Student: The target is a gamma-glutamylcyclotransferase family protein from Herbaspirillum.

Its sequence is: MPKVFVYGSLKRGQSNAFMMEGAQFVAPARSVQCWRLVALPHYPALVREEGPCRITGEVWEVPETMMAELDRFEEVPVLYTRQEIEVELEGQEGRTADRLLMAHAYFMPTVLAAAGRELREGRWPA

The starting nanobody is: QWQLVESGGGLVQAGGSLRLSCTASGFTFSELVLGWYRQTAGNEREWVALILPDGETNYADSVKGRFTISRDNAKNTVYLQMNSLKPEDTAVYYCTALDYDPELRRPKLYWGQGTPVTVSS

Co-folded model of the target and the binder:
């Protein structure tokens, strides 16, 4: 079952969390790599550039049929693109290696994200 | 009801120029991120140029120095001046607007119907 790392409006308690109904929450998580995260007025965007810190978010298990719905919601591939990244689950016991997994994440092209304000702590909302 | 209407496409010889226009309605135009994409047959749409609400511009490497995007907020119109055209610039050119939809709570990229450009060698 696919895993998705969500960092923005799809997170629990955020404006589009309802889109995750039917998926299984796994854990809070952080990206292993440091990425650039920006805030636009009502939503964040993860950019495929090295950034100042690891990105804070959540991992969910998502049915394959629901992956198609999420891609449509994110207007893949033009508005966002999806790629697998390594993430570390938080709040789990055990060795770091036992908490690492690959999850899908949505990235916005740099040029579309250019109006955004950088979130240097890697967390939205700030 | 929103609208994006492109014009100015056509047939031109290599080395020539064209100016594309796109008039928008149903938006708060001054707040839009406006752009141009293009599509050749059998390929995905490719970004060409973008202009932000504050007037900052950005271009794909393949068109830098040859194409200029501009906007006229008083006319709700975005332009693409295309100079030194090459056969590889042949494509359908699409006007785009990026806006946030507060009822759907998501960003949306809006597309015109496209205007064909053919550059002959």
């Amino acid at each position: 079952m696919p895993k998705v790392f969500v960092y923005g409006s799809l997170k629990r308690g955020q404006s589009n969390a309802f889109m995750m109904e039917g998926a299984q929450f796994v854990a809070p998580a952080r990206s292993v790599q440091c990425w650039r995260l920006v805030a636009l007025p009502h939503y964040p965007a993860l950019v495929r550039e090295e950034g100042p810190c690891r990105i804070t978010g959540e991992v969910w298990e998502v049915p394959e049929t629901m992956m198609a719905e999420l891609d449509r919601f994110e207007e893949v591939p033009v508005l966002y693109t999806r790629q697998e990244i390594e993430v570390e689950l938080e709040g789990q016991e055990g060795r770091t290696a036992d908490r690492l997994l690959m999850a899908h994440a949505y990235f916005m092209p740099t040029v579309l994200a250019a109006a955004g304000r950088e979130l240097r702590e890697g967390r939205w909302p700030a | 009801q929103w609208q994006l209407v492109e014009s100015g496409g056509g047939l031109v010889q290599a080395g020539g120029s064209l100016r594309l226009s796109c008039t928008a309605s149903g938006f708060t135009f001054s707040e839009l991120v406006l752009g141009w994409y293009r599509q050749t047959a059998g390929n995905e749409r490719e970004w060409v140029a973008l202009i932000l609400p504050d007037g900052e511009t950005n271009y794909a490497d393949s068109v830098k120095g040859r194409f200029t995007i501009s906007r006229d907020n008083a006319k709700n119109t975005v332009y693409l001046q295309m100079n030194s055209l090459k056969p590889e610039d042949t494509a359908v050119y699409y006007c785009t607007a990026l806006d946030y939809d507060p009822e759907l709570r998501r960003p949306k990229l809006y597309w015109g119907q496209g205007t064909p450009v053919t550059v002959s060698s």

Tutor: The structures and each change's effect on binding are computational predictions, not measurements.

Student: Numbering each chain sequentially, what does L98->H in the binder's CDR3 do?

Tutor: It makes the nanobody less likely to bind, by the model. L98 lightly brushes the target's Y43, L79 and L112, and with histidine no reliable pose emerges. A polar ring may suit these hydrophobic neighbours poorly. The starting design remains the incumbent.

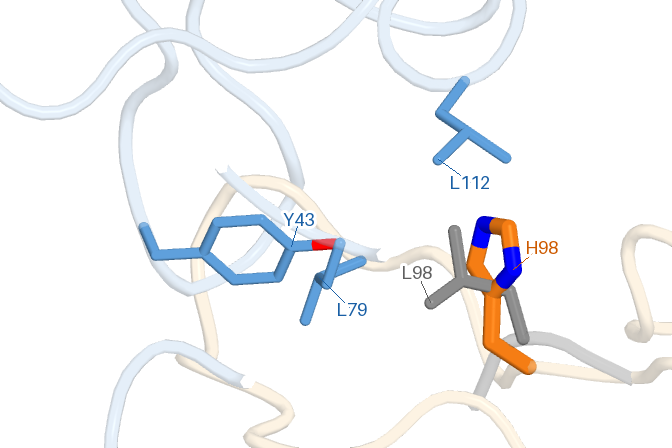
L98->H is laid onto the earlier pose, with the old side chain gray, the new one orange and target Y43, L79 and L112 blue. Here and below, any dashes link polar atoms that lie close in one sampled model; the text follows the consensus of the predictions, so the two can differ.

Student: How about L50->H in CDR2 with L98->K/L104->W/K108->R in CDR3?

Tutor: The calculation disfavors this candidate. Binder L50 normally rests against target V111 and L112, while the other three residues make only glancing contacts. The variant cannot be placed with confidence. Polar groups at 50 and 98 are plausible culprits, but the effects cannot be separated.

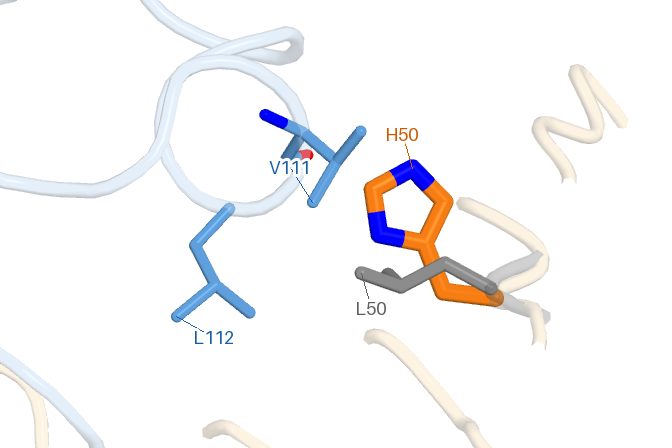
L50->H is laid onto the earlier pose beside target V111 and L112.

Student: And L50->M alone?

Tutor: Predicted affinity is about the same, so leucine stays. Methionine keeps the contact with target L112 and gives up V111. A flexible hydrophobic chain seems an adequate substitute.

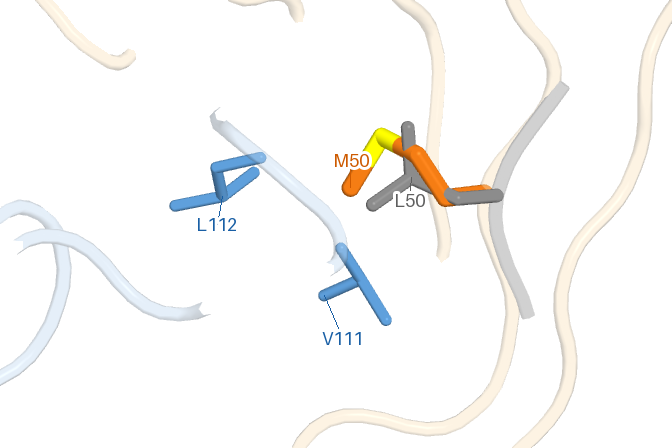
L50->M is shown with target V111 and L112.

Student: What happens with R106->K in CDR3?

Tutor: The modelled interaction gets stronger, and this candidate becomes the incumbent. Arginine lies against target F73. Lysine does too, but also hydrogen bonds to the F73 backbone and forms a salt bridge with target E75. Both are positive, so the gain probably comes from geometry, with lysine's compact ammonium group fitting where arginine's broad guanidinium does not.

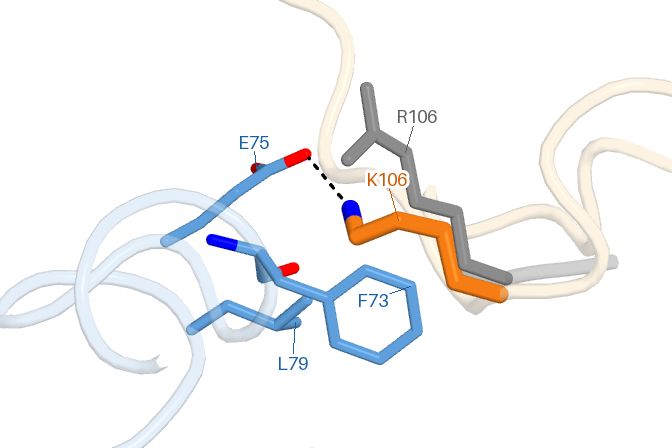
R106->K is shown with target F73, E75 and L79.

Student: What about K106->M at that same position?

Tutor: Predicted affinity is far lower, and the model finds no trustworthy pose. Methionine has a similar reach but can neither donate the hydrogen bond to target F73 nor pair with E75, which suggests that lysine's charged tip is what matters.

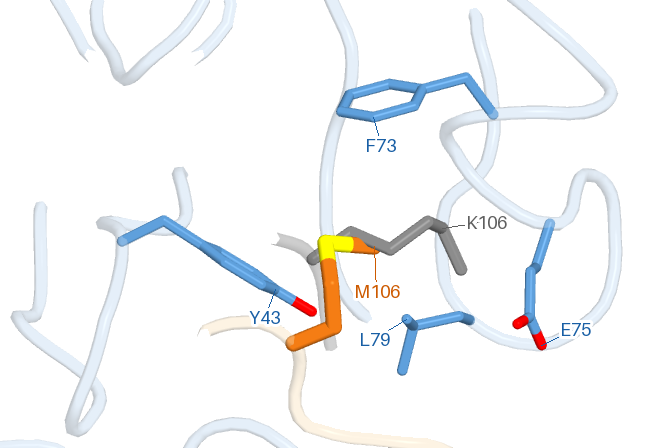
K106->M appears among target Y43, F73, E75 and L79.

Student: Back in CDR2, how does L50->F fare?

Tutor: It is predicted to destabilize the complex. Phenylalanine meets target V111 and L112 just as leucine does, so the contacts don't explain the loss. Since methionine is tolerated, the rigid, bulky ring may be the difficulty.

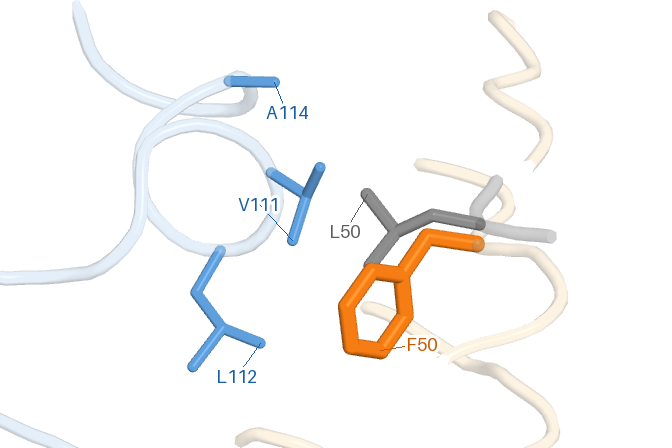
L50->F is shown with target V111, L112 and A114.

Student: And N58->L, also in CDR2?

Tutor: The calculation strongly favors it, and L58 joins K106 in the incumbent. Asparagine has no lasting contact with the target, whereas leucine settles against target V111, a helix residue that binder W47 and L50 already touch. It likely extends that hydrophobic cluster and shields more of the valine from water.

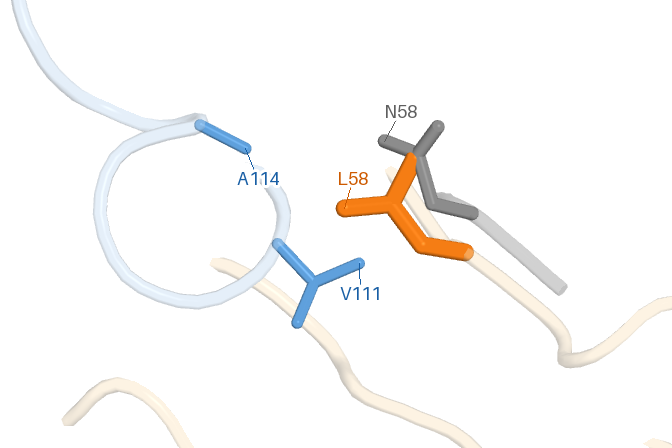
N58->L appears beside target V111 and A114.

Student: What does P107->M do in CDR3?

Tutor: That candidate is far less likely to bind, by the model. The proline nestles against target Y43 and L79, and with methionine the binding mode becomes uncertain. Proline offers a compact nonpolar ring and restrains the backbone, and a flexible chain presumably replaces neither feature well.

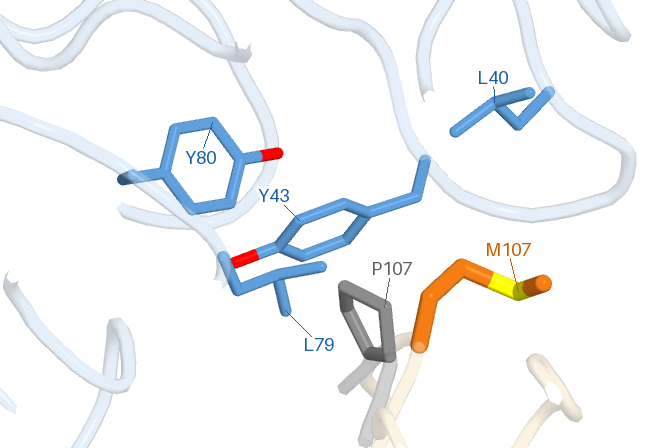
P107->M is shown with target L40, Y43, L79 and Y80.

Student: How about R105->G in the same loop?

Tutor: The modelled interaction gets weaker. Arginine leans on target S15 and hydrogen bonds to its backbone. Glycine loses both interactions, keeping only the bond from its own backbone to target N16. Having no side chain may cost contact area and also loosen the loop.

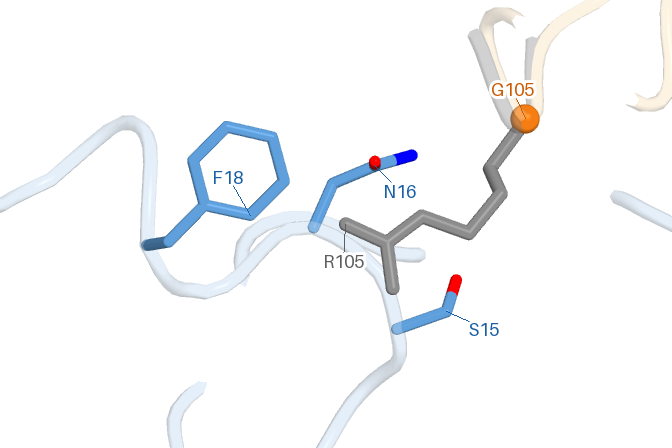
R105->G is shown with target S15, N16 and F18.

Student: What comes of L52->V/L98->I/L104->K/R105->G, spanning CDR2 and CDR3?

Tutor: Predicted affinity is much lower, and the binder shifts on the target. Binder position 52 moves from target A114 and A115 to V111, and 98 from L112 to V78. Positions 104 and 105 leave the target's N16 region and only graze H42. New contacts form elsewhere, such as binder Y37 with target P77, but binder W47, L50 and Y100 lose target V111, L112 and H42 respectively. R105->G alone is disfavored less heavily, so the other replacements probably add to its cost.

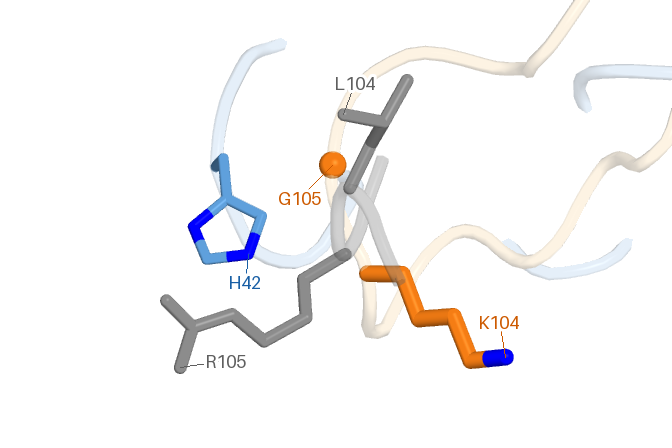
R105->G/L104->K is shown near target H42, with the old binder laid onto the new pose.

Student: And L58->T in CDR2?

Tutor: It is disfavored by the calculation. Threonine hardly reaches target V111, and elsewhere binder R105 stops resting against target S15. Together with the asparagine result, this suggests that position 58 benefits from leucine's larger nonpolar surface.

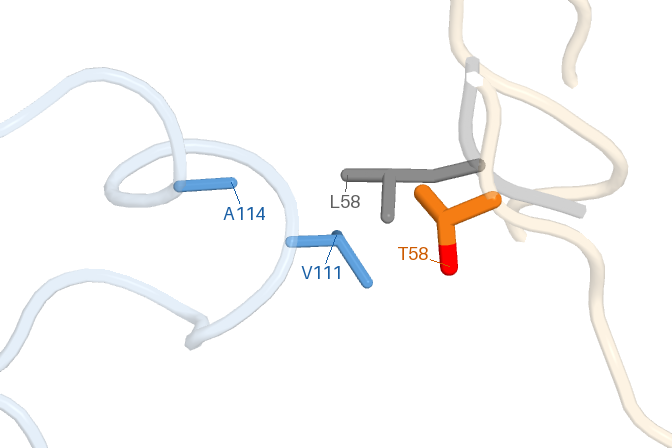
L58->T appears beside target V111 and A114.

Student: What about L109->D, near the end of CDR3?

Tutor: It is predicted to destabilize the complex severely. Leucine covers target V78 while its backbone hydrogen bonds to E75. Aspartate yields no dependable pose, plausibly because it brings a negative charge to a hydrophobic spot beside that glutamate.

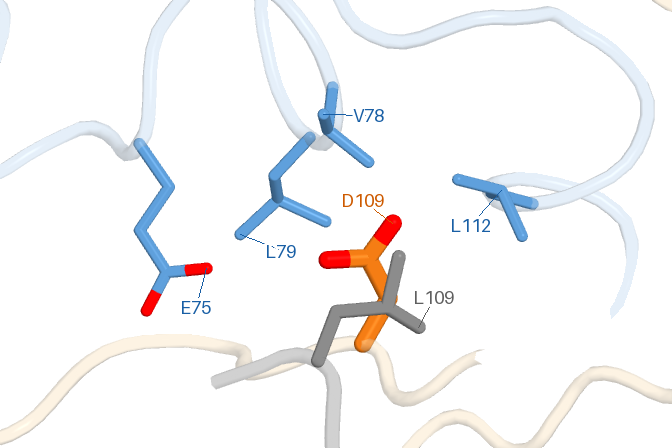
L109->D is shown with target E75, V78, L79 and L112.

Student: How does P53->T/D101->N/L104->R/K106->R, in CDR2 and CDR3, compare?

Tutor: The modelled interaction gets far weaker, with no convincing placement. In the incumbent, P53 and D101 make no persistent target contact, and L104 only skims target N16 and F73. Returning to arginine at 106 probably forfeits the polar bonds to target F73 and E75. The other replacements might disturb loop shape, but their shares are unknown.

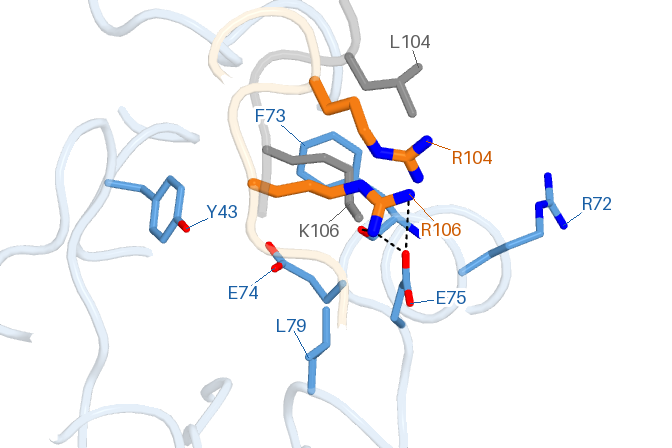
K106->R/L104->R is shown with target residues including F73, E74 and E75.

Student: What does R105->P do?

Tutor: By the model, binding becomes much less likely. The nanobody adopts a different pose, with the proline against target H42 and the bonds to S15 and N16 gone. Proline lacks an amide hydrogen and restricts backbone angles, so it may be incompatible with the loop shape that reaches N16.

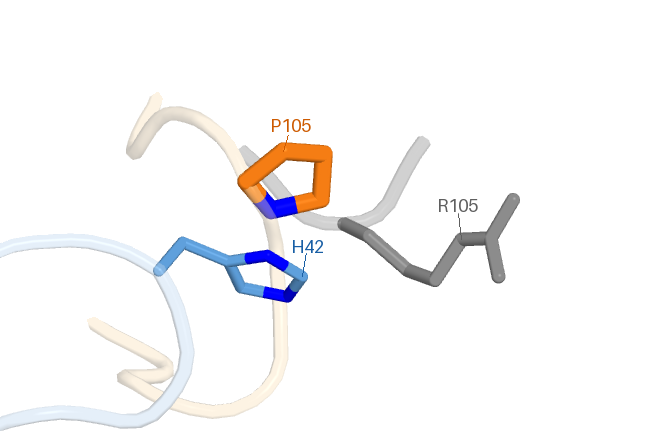
R105->P is shown near target H42, with the old binder laid onto the new pose.

Student: And next door, L104->H?

Tutor: The calculation has no real preference, so the incumbent keeps leucine. Either residue merely brushes target N16 and F73, which fits a peripheral position that contributes little.

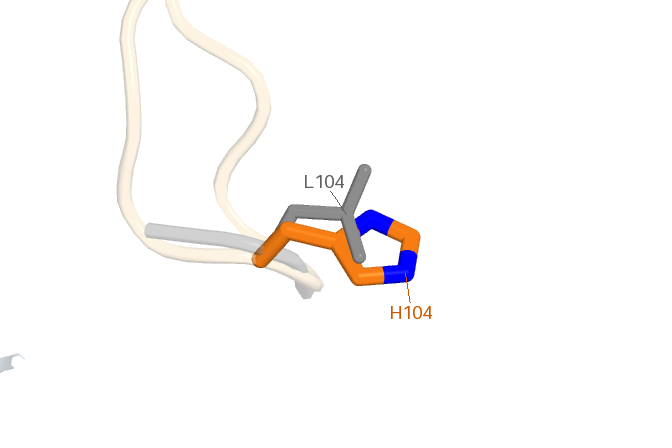
L104->H is shown with no target residue close enough to draw.

Student: What about V33->T in CDR1 with Y100->F/R105->K/K108->R in CDR3?

Tutor: Predicted affinity is higher, and all four are carried forward. T33 just reaches target A115, where valine has no steady contact. F100 lies against target H42 and Y43 as tyrosine does, and R108 grazes E75 and L79 as lysine does. K105 keeps the backbone bond to target N16 but loses S15, so that contact appears dispensable in this setting. Binder P107 also gains contact with target Y80. These small changes don't clearly explain the gain, and no single replacement can take the credit.

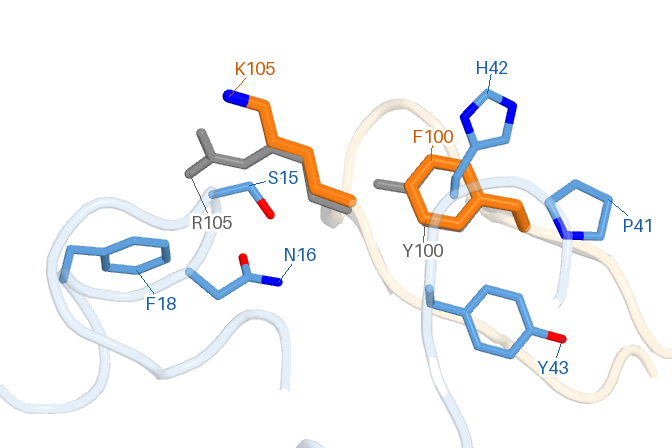
Y100->F/R105->K is shown with target residues including S15, N16, H42 and Y43.

Student: Which design ranks best overall?

Tutor: That last candidate, whose predicted affinity is far higher than the starting design's and whose interface is modelled with confidence. It carries V33->T/N58->L/Y100->F/R105->K/R106->K/K108->R.

Its sequence is: QWQLVESGGGLVQAGGSLRLSCTASGFTFSELTLGWYRQTAGNEREWVALILPDGETLYADSVKGRFTISRDNAKNTVYLQMNSLKPEDTAVYYCTALDFDPELKKPRLYWGQGTPVTVSS

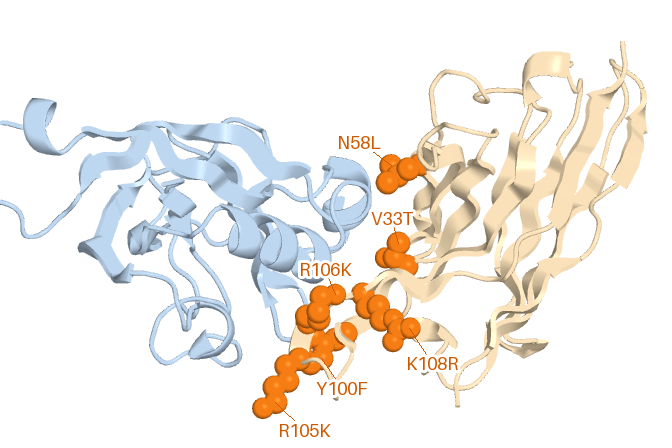
The whole final complex is shown with the target pale blue, the binder pale orange and the side chains that differ from the start as orange spheres.

Student: So what does this target want from a binder?

Tutor: The predictions favor hydrophobic cover for the target's helical V111, L112 and A114, supplied by binder W47, L50, L52, L58 and L98. Leucine is preferred over asparagine or threonine at 58, and leucine or methionine over phenylalanine at 50. The target's P77, V78 and L79 loop is covered by binder L109 and the framework's Y37, E44 and W111.

In CDR3, they favor lysine at 106 to engage target F73 and E75, and proline at 107 against Y43, L79 and Y80. An aromatic ring at 100 meets target H42 and Y43. Arginine or lysine serves at 105, whose backbone bonds to target N16, while 104 has some latitude.

They argue against histidine at 98, aspartate at 109, glycine or proline at 105, and methionine at 106 or 107. Hydrophobic side chains appear to help where they fit a nonpolar patch, but they don't substitute for a well-placed charge or a restrained loop.